Substitutions in an antibody Fv modelled against a Nonomuraea ACT domain-containing protein

The surface this antibody covers takes in one face of a helix, a loop leading into a strand, parts of the neighbouring strands and the C-terminal tail of the modelled chain. The target is an ACT domain-containing protein from Nonomuraea, possibly just one domain of it. All structures and outcomes here come from prediction, and none has been tested experimentally.

Target sequence: MGEFTEVRATIDGHERAAELAHAILTAGLATSIDIAEAPVPHRAEPAWQLTLVTTARQLPLLERRIKDSGADLVSEPVELP

Starting Fv: VH: EVQLVESGGGLVQPGGSLRLSCAASGFILLFAYLHWVRQAPGKGLEWVAVVRPFSGSTNYADSVKGRFTISADTSKNTAYLQMNSLRAEDTAVYYCSRGKAVNPGVFFYWGQGTLVTVSS VL: DIQMTQSPSSLSASVGDRVTITCRASQDIGNWLAWYQQKPGKAPKLLIYSASSLQSGVPSRFSGSRSGTDFTLTISSLQPEDFATYYCQQYYSSSGPGTFGQGTKVEIK

A model of the two together, with the target as the first chain:
Amino acid sequence: MGEFTEVRATIDGHERAAELAHAILTAGLATSIDIAEAPVPHRAEPAWQLTLVTTARQLPLLERRIKDSGADLVSEPVELP
Amino acid sequence: EVQLVESGGGLVQPGGSLRLSCAASGFILLFAYLHWVRQAPGKGLEWVAVVRPFSGSTNYADSVKGRFTISADTSKNTAYLQMNSLRAEDTAVYYCSRGKAVNPGVFFYWGQGTLVTVSS
Amino acid sequence: DIQMTQSPSSLSASVGDRVTITCRASQDIGNWLAWYQQKPGKAPKLLIYSASSLQSGVPSRFSGSRSGTDFTLTISSLQPEDFATYYCQQYYSSSGPGTFGQGTKVEIK
Repeated sequence: MGEFTEVRATIDGHERAAELAHAILTAGLATSIDIAEAPVPHRAEPAWQLTLVTTARQLPLLERRIKDSGADLVSEPVELP
Repeated sequence: EVQLVESGGGLVQPGGSLRLSCAASGFILLFAYLHWVRQAPGKGLEWVAVVRPFSGSTNYADSVKGRFTISADTSKNTAYLQMNSLRAEDTAVYYCSRGKAVNPGVFFYWGQGTLVTVSS
Repeated sequence: DIQMTQSPSSLSASVGDRVTITCRASQDIGNWLAWYQQKPGKAPKLLIYSASSLQSGVPSRFSGSRSGTDFTLTISSLQPEDFATYYCQQYYSSSGPGTFGQGTKVEIK
């Protein structure tokens, strides 16, 4: 219960978001990632939202990687099948 | 905005082949789980196949194993379903659908579907 | 294989009625059940996942619940746009996204 955490981070730039996601998966810091457009109010260019699943043990390393890339994040516990 | 658009459906004889395409936009297919789900006329829904392009992993329903191949071209953000040795029971509307990181087996997004008719 | 038995196969109801649809799993599947709505000629639309979690944009008159292997979709006050076919889907199995129930058609009157 609560062994998994969903993390959401928003990145400006399609390539920057893809590069971060690739690095996270390659480092084994998440089991799955989605990357989708996120509309930004009052701005023509959309941002890109990463939605990731990780473990409580890996969460501090994942947060550091995301913060080092210049992004803020939110997280919440999730249950998986 | 996430969109999925299927194409390539049509009429084919038993034993024939077709390739379906699923053009994706508004998300990066490389990291996603992309599914095919079908619905025979007047019938319910049946999951067919899944691909995760990042790892290359795939899985198939028993009813199509050995006959269908799911794949993706991430440079085109497009998934495919190669259907070989088609049978009358493969007649259906074929949807592509996408899960999310938390629930990769739940169908959050659907295309409009493409009709495949297998008939003499 | 996990079988999903959905009931009833069809029902007739009036606008404003409370409607209840049931799915029973052939084995324990935890909370890993989703509900979909489908209108003729359209793709299905996700309503509920994880047995009771309402998908974004779905009206609050839809709710889901679980009791053991019995799962219920409830529409608290049926609206004209709710006349459709409803499917449950188990996604407990790791070998694929699982199986669907046979569907429940909700018709006017």

Numbering runs sequentially along each chain rather than by an antibody scheme. At the outset, heavy-chain Ile28, Phe31 and Phe54 lie against the target's helix, CDR-H3 meets the stretch around target Asp34, and light-chain Trp32 and Tyr91 cover the tail. Each step modifies the running best, initially the starting Fv, and is compared with it.

Step 1. Heavy-chain G26P + K100P with light-chain Y91W, within the binding region, is predicted to strongly disfavor binding. Beforehand, Gly26 in CDR-H1 shares a backbone hydrogen bond with target Glu37, Lys100 in CDR-H3 grazes target Asp34, and Tyr91 in CDR-L3 rests on target Pro81. The variant cannot be placed reliably. Proline restricts the backbone and lacks an amide hydrogen, so either loop could be distorted, but the three effects cannot be separated.

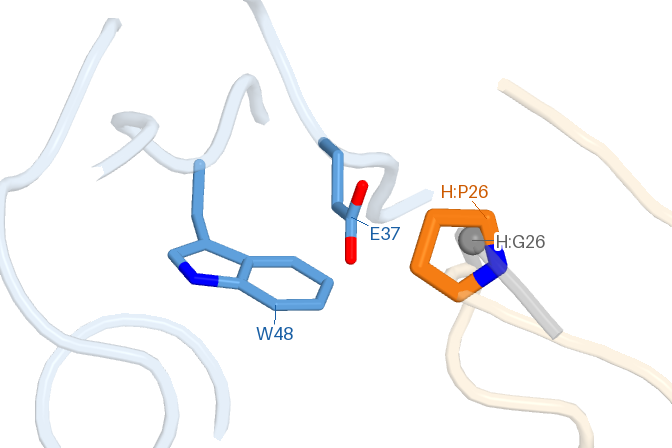
Heavy-chain G26P overlaid on the earlier pose near target Glu37 and Trp48, with the old side chain gray, the new one orange and target residues blue. Each close-up shows one of several predicted models, with close polar atoms joined by dashes; the discussion ignores those that don't recur across predictions.

Step 2. Once heavy-chain I28A + F31M + V102L is adopted, the Fv is predicted to bind far more loosely. Ile28 lies against target His14 and Ile35, sharing a backbone hydrogen bond with the latter. Phe31 fits among target Ala18, Ala21, His22, Leu25 and Ile35, while Val102 meets target Glu6 and Val53. No dependable pose remains. All the replacements are nonpolar, which suggests that size and shape matter somewhere in this set.

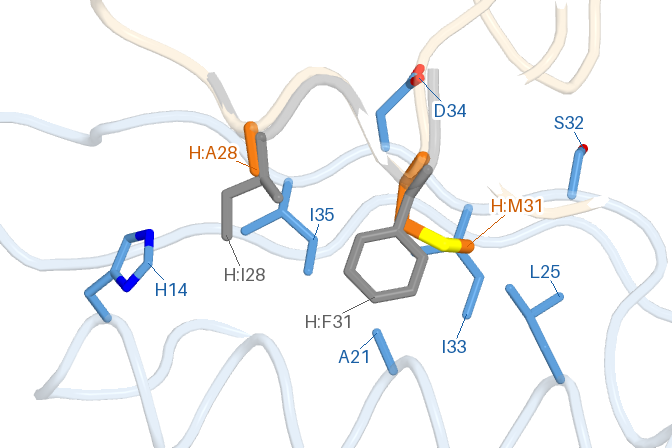
Heavy-chain I28A + F31M overlaid on the earlier pose, near target His14, Ala21, Leu25 and Ser32 through Ile35.

Step 3. With light-chain Y91E, predicted binding suffers badly. The tyrosine lies against target Pro81, a familiar pairing of aromatic and proline rings, whereas the glutamate variant has no trustworthy placement. Glutamate offers no ring and brings negative charge toward a tail that already carries Glu79; either could contribute.

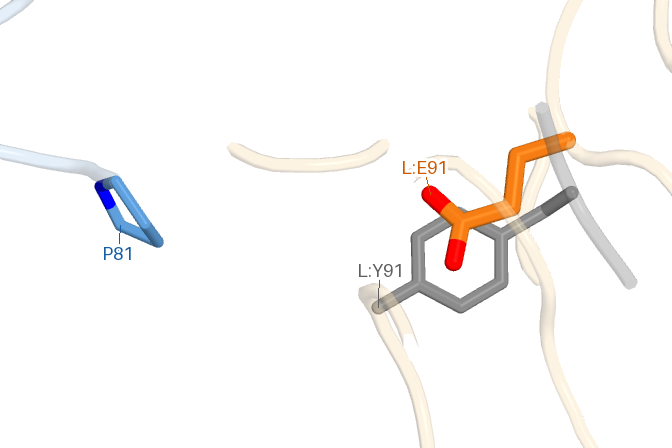
Light-chain Y91E beside target Pro81.

Step 4. The heavy-chain F54S + G99H substitutions sharply reduce predicted affinity. Phe54 in CDR-H2 covers target His22 and Leu25, and Gly99 in CDR-H3 just reaches target Asp34. The model no longer settles on a complex. Serine may leave the helix uncovered, and histidine may crowd a place that held no side chain.

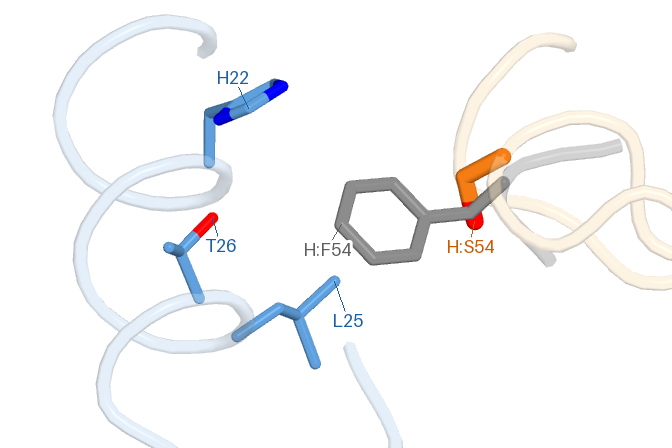
Heavy-chain F54S overlaid on the earlier pose, near target His22, Leu25 and Thr26.

Step 5. Heavy-chain A101L, in the middle of the binding region, weighs heavily against binding in the prediction. Ala101 nestles against target Ser32, Ile33 and Asp34, with backbone hydrogen bonds to Ser32 and Asp34. With leucine, the pose becomes uncertain. The likely reason is steric: the backbone comes so close to the target that a methyl group fits and a larger branch does not.

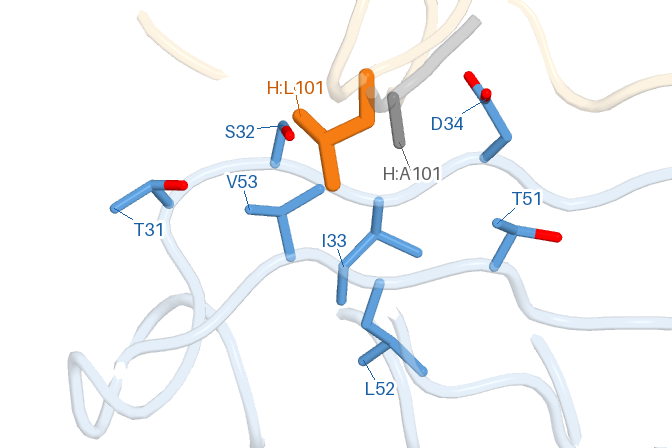
Heavy-chain A101L overlaid on the earlier pose, among target Thr31 through Asp34 and Thr51 through Val53.

Step 6. Once light-chain Y91V is in place, the Fv is expected to hold the target much more loosely. The ring against target Pro81 is gone, and no convincing pose emerges. Valine is uncharged, so charge alone probably does not explain step 3. Both results fit a need for a broad aromatic face here.

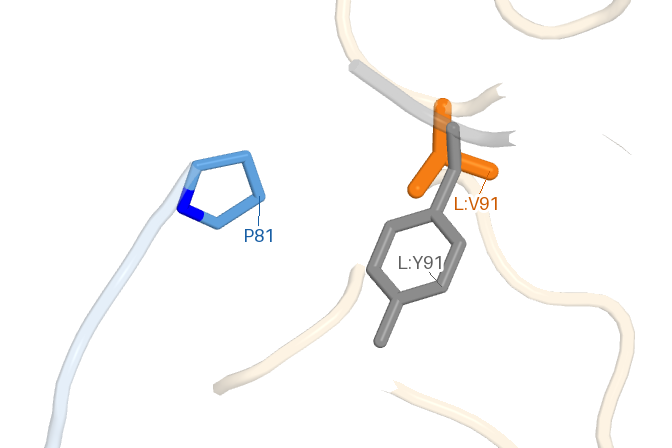
Light-chain Y91V beside target Pro81.

Step 7. For heavy-chain F31Y + F54Y + K100H, modelled binding suffers greatly. The phenylalanines that cover the target's helix each gain a hydroxyl, and the lysine near target Asp34 becomes a shorter, mostly neutral histidine. The variant's position on the target is unresolved. A hydroxyl could be awkward in the largely nonpolar surroundings of position 31, though this combination cannot establish that.

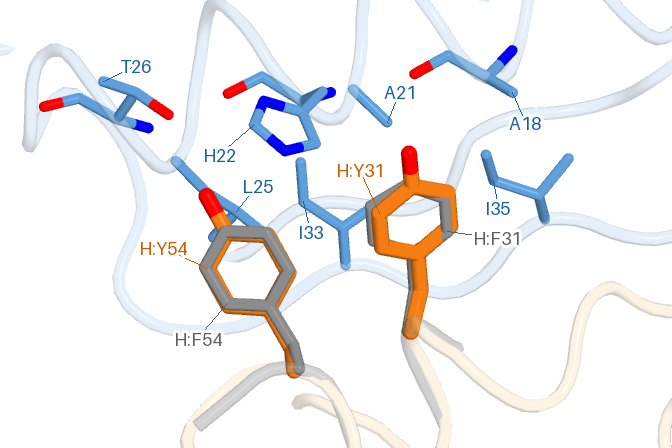
Heavy-chain F31Y + F54Y overlaid on the earlier pose, near target Ala18, Ala21, His22, Leu25, Thr26, Ile33 and Ile35.

Step 8. The heavy-chain P104V substitution greatly enhances predicted affinity and becomes the running best. Neither proline nor valine at this CDR-H3 position keeps a steady contact with the target, so contacts do not explain the gain. Releasing the proline's backbone constraint may help the loop present Ala101 and Val102.

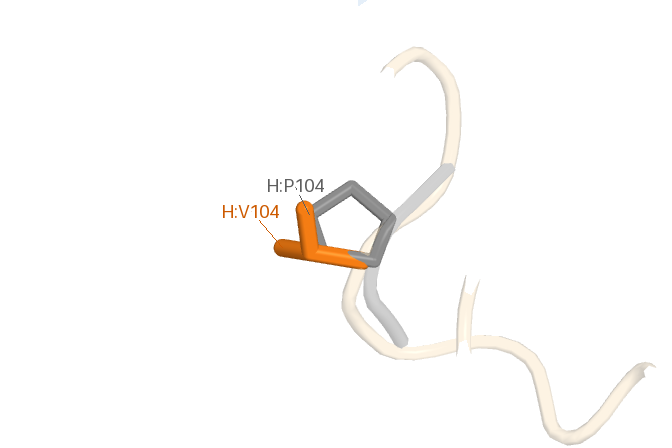
Heavy-chain P104V, with no target residue near enough to be drawn.

Step 9. Heavy-chain F31R, within the binding region, is computed to strongly disfavor binding. The phenylalanine sits between the target's helix and Ile35, and the arginine variant finds no reliable pose. Arginine would put a charge among the target's Ala18, Ala21, Leu25 and Ile35, where shedding its water is probably costly.

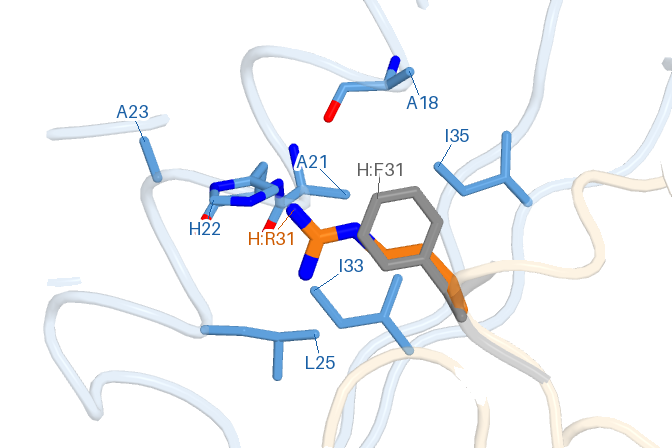
Heavy-chain F31R overlaid on the earlier pose, near target Ala18, Ala21, His22, Ala23, Leu25, Ile33 and Ile35.

Step 10. With heavy-chain F54Y adopted alone, the Fv is predicted to bind about as before, and the running best keeps phenylalanine. Tyrosine preserves the packing on target His22 and Leu25 and adds a hydrogen bond to His22. Meanwhile heavy-chain Arg52 loses its hydrogen bond to the backbone of target Thr31, so gain and loss may cancel. This points toward the other substitutions in step 7, although the background now includes Val104.

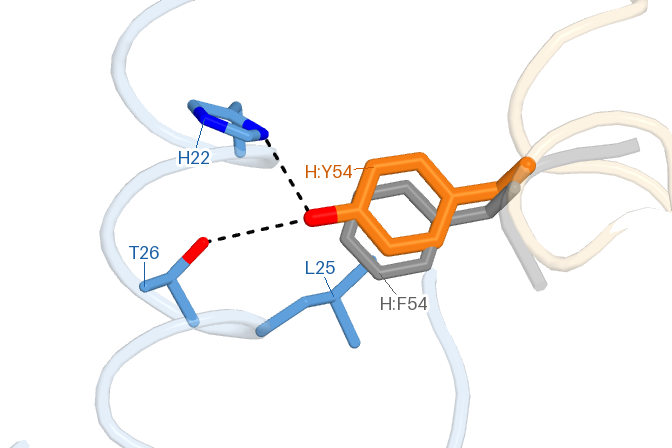
Heavy-chain F54Y beside target His22, Leu25 and Thr26.

Step 11. As for heavy-chain I28V + K100M with light-chain Y91N, predicted binding suffers severely. In the running best, Ile28 touches target His14, Ala18, Ile35 and Trp48, Lys100 skirts target Asp34, and Tyr91 meets target Pro81. The variant has no well-defined pose. Losing the ring at 91 would fit steps 3 and 6, but the shorter valine or the lost charge could also matter.

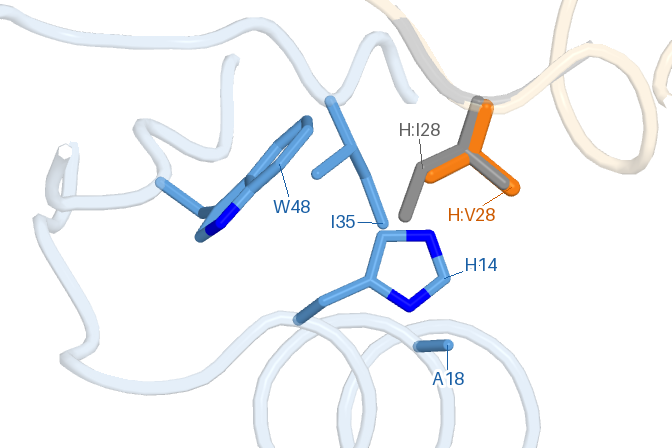
Heavy-chain I28V overlaid on the earlier pose, near target His14, Ala18, Ile35 and Trp48.

Step 12. Heavy-chain K100R with light-chain N31K enhances predicted affinity, and the pair joins the running best. Arg100 brushes target Asp34 as lysine did, and now also Thr51. In CDR-L1, Asn31 has no lasting contact, whereas Lys31 lies along target Glu79 and forms a salt bridge with it. That charge pair is the more visible explanation, but neither substitution is tested alone.

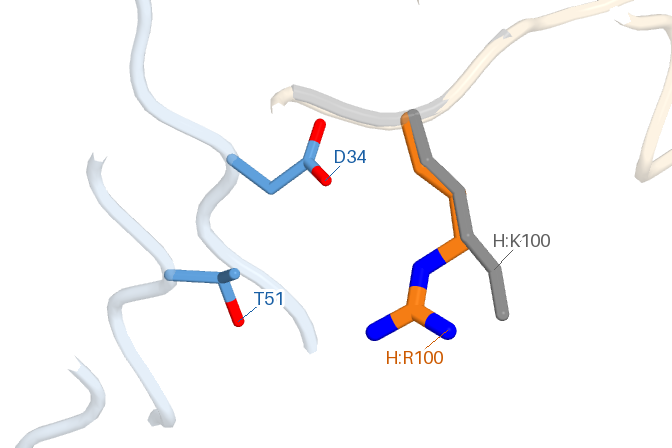
Heavy-chain K100R beside target Asp34 and Thr51.

Step 13. Heavy-chain P53V with light-chain Y91F + S94T, in the binding loops, is predicted to favor binding, and all three carry forward. Positions 53 and 94 have no steady target contact before or after. Phe91 packs against target Pro81, which the tyrosine by now only grazes.

The heavy-chain contacts also shift. The Phe31 backbone gains hydrogen bonds to target Ser32 and Ile33, and Tyr33 gains one to target Thr31. Glu1 and Gly26 release target Glu37, and Phe27 leaves target Ala36. The Fv appears to seat itself more closely on the target's loop, though no single substitution can be credited.

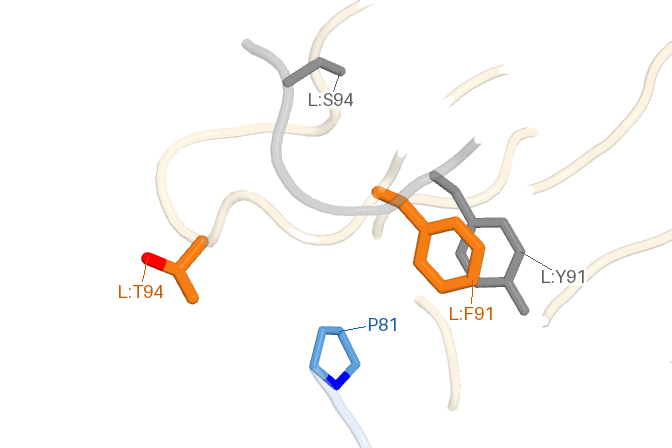
Light-chain Y91F + S94T with target Pro81.

Step 14. Once heavy-chain R52H is adopted, the Fv is predicted to bind much more loosely. Arg52 in CDR-H2 lies against target Thr31 and hydrogen-bonds to its backbone. His52 keeps no steady contact, and heavy-chain Tyr33 also loses its hydrogen bond and packing with Thr31. Histidine is probably too short to stand in for arginine, and the two heavy-chain residues may hold this loop cooperatively.

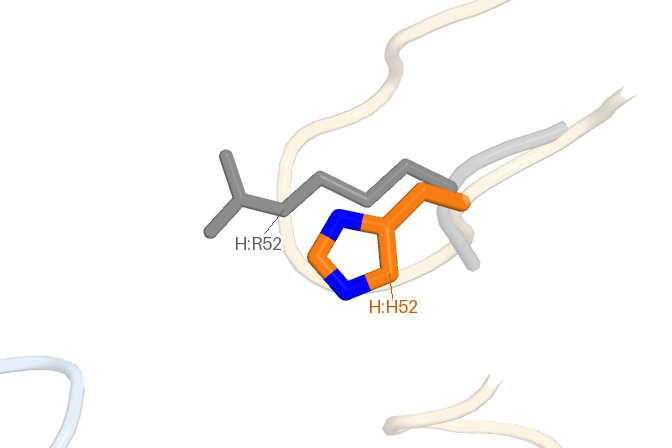
Heavy-chain R52H, with the old binder overlaid on the new pose and no target residue near enough to be drawn.

Step 15. With heavy-chain A32T + V102I and light-chain K31E, computed binding suffers greatly. Ala32 just touches target Ser32, Val102 packs against target Glu6 and Val53, and Lys31 pairs with target Glu79. None of the replacements holds a steady contact. Glutamate would be expected to repel Glu79, and the larger heavy-chain residues may crowd their sites, but their separate contributions are unknown.

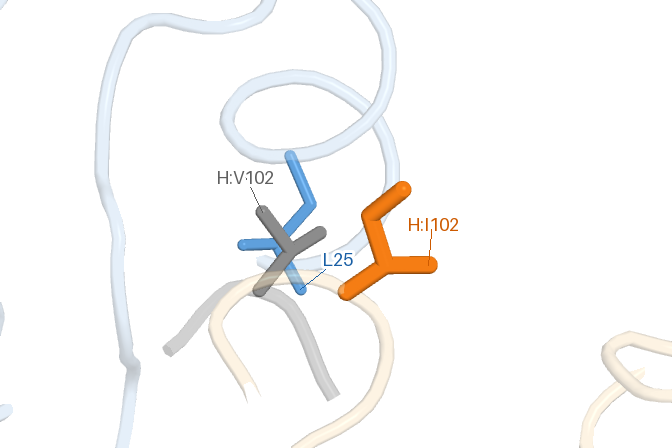
Heavy-chain V102I near target Leu25, with the old binder overlaid on the new pose.

Step 16. The heavy-chain F54M + R100M substitutions greatly reduce predicted affinity. Phe54 now spans target His22, Leu25 and Thr26, with Arg100 at the edge of target Asp34. The variant gives no credible pose. Flexible methionine may cover the helix less well than a ring, and removing a positive charge near the aspartate may also hurt.

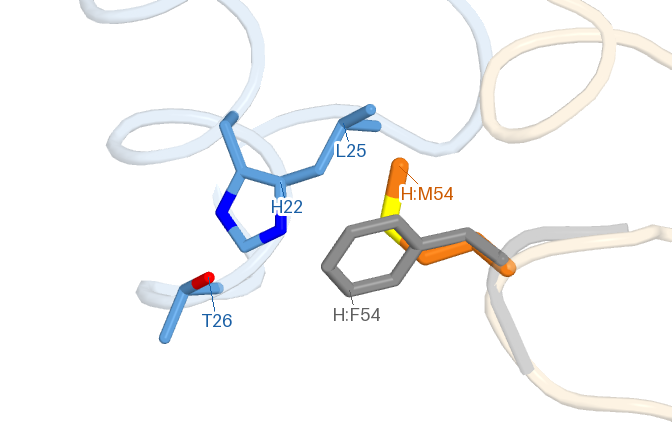
Heavy-chain F54M overlaid on the earlier pose, near target His22, Leu25 and Thr26.

Step 17. Heavy-chain Y33F + R98V with light-chain W32R, all in the binding region, is expected to strongly disfavor binding. Phe33 still packs on target Thr31 and Ser32 but lacks the hydroxyl that bonds to Thr31. Val98 gives up the salt bridge to target Asp34. Where Trp32 spreads over target Glu79, Leu80 and Pro81, Arg32 holds only Pro81, through packing and a hydrogen bond to its backbone.

Heavy-chain Arg100 takes over the bridge to Asp34, while heavy-chain Phe31 and light-chain Lys31 gain packing on target Ile33 and Pro81, respectively. However, Phe31 loses its hydrogen bond to target Ser32, and heavy-chain Ala101 its packing on target Ser32 and Asp34. The new contacts apparently fail to compensate.

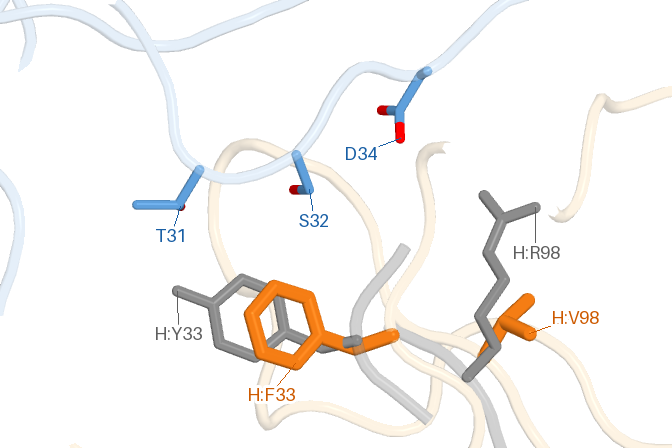
Heavy-chain Y33F + R98V beside target Thr31, Ser32 and Asp34.

Step 18. Once heavy-chain Y33N is adopted, the Fv is predicted to bind more loosely. Tyr33 hydrogen-bonds to target Thr31 and lies against Thr31 and Ser32, while asparagine has no steady contact. Heavy-chain Arg52 also lets go of Thr31, and heavy-chain Phe31 loses its hydrogen bond to Ser32. This mirrors step 14 and suggests that a polar group needs the ring's reach and packing here.

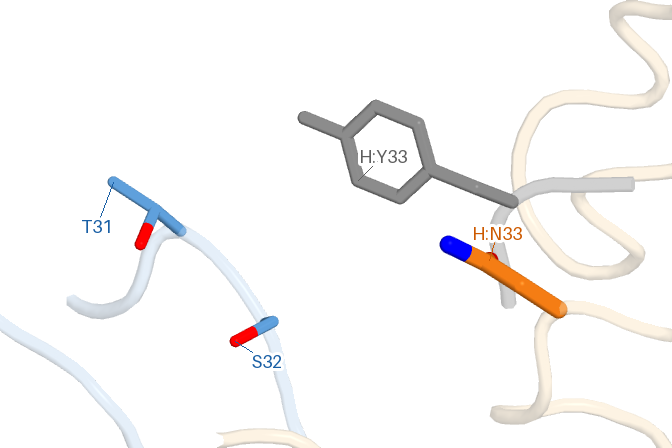
Heavy-chain Y33N beside target Thr31 and Ser32.

The best design overall comes from step 13 and carries heavy-chain P53V + K100R + P104V and light-chain N31K + Y91F + S94T. It is predicted to bind far better than the starting Fv, with a confidently modelled interface.

Final Fv: VH: EVQLVESGGGLVQPGGSLRLSCAASGFILLFAYLHWVRQAPGKGLEWVAVVRVFSGSTNYADSVKGRFTISADTSKNTAYLQMNSLRAEDTAVYYCSRGRAVNVGVFFYWGQGTLVTVSS VL: DIQMTQSPSSLSASVGDRVTITCRASQDIGKWLAWYQQKPGKAPKLLIYSASSLQSGVPSRFSGSRSGTDFTLTISSLQPEDFATYYCQQFYSTSGPGTFGQGTKVEIK

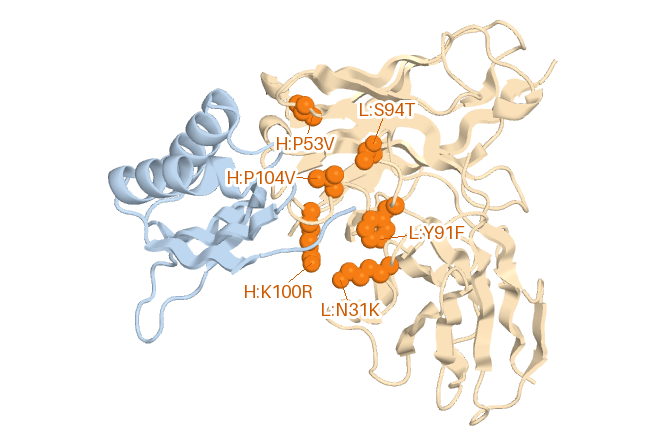
The whole final complex, with the target pale blue, the binder pale orange and side chains that differ from the start as orange spheres.

For this target, the predictions favor aromatic cover on the helix: phenylalanine at heavy-chain 31, and phenylalanine or tyrosine at heavy-chain 54. At the loop around target Thr31, they favor the reach and hydrogen bonding of heavy-chain Tyr33 and Arg52 together. In CDR-H3, the preferred arrangement has Arg98 paired with target Asp34, Arg100 nearby, a small Ala101 against the target's backbone and Val102 on target Glu6 and Val53. On the tail, it has light-chain Trp32 and Phe91 over Pro81, with light-chain Lys31 facing Glu79. The preferences at heavy-chain 98, 100 and 102 and light-chain 31 and 32 rest only on combined substitutions.

The predictions argue against arginine at heavy-chain 31, extra bulk at heavy-chain 101, shorter side chains at heavy-chain 33 and 52, and loss of the ring at light-chain 91. They also favor valine over proline at heavy-chain 104, so a loop residue can matter without steadily touching the target.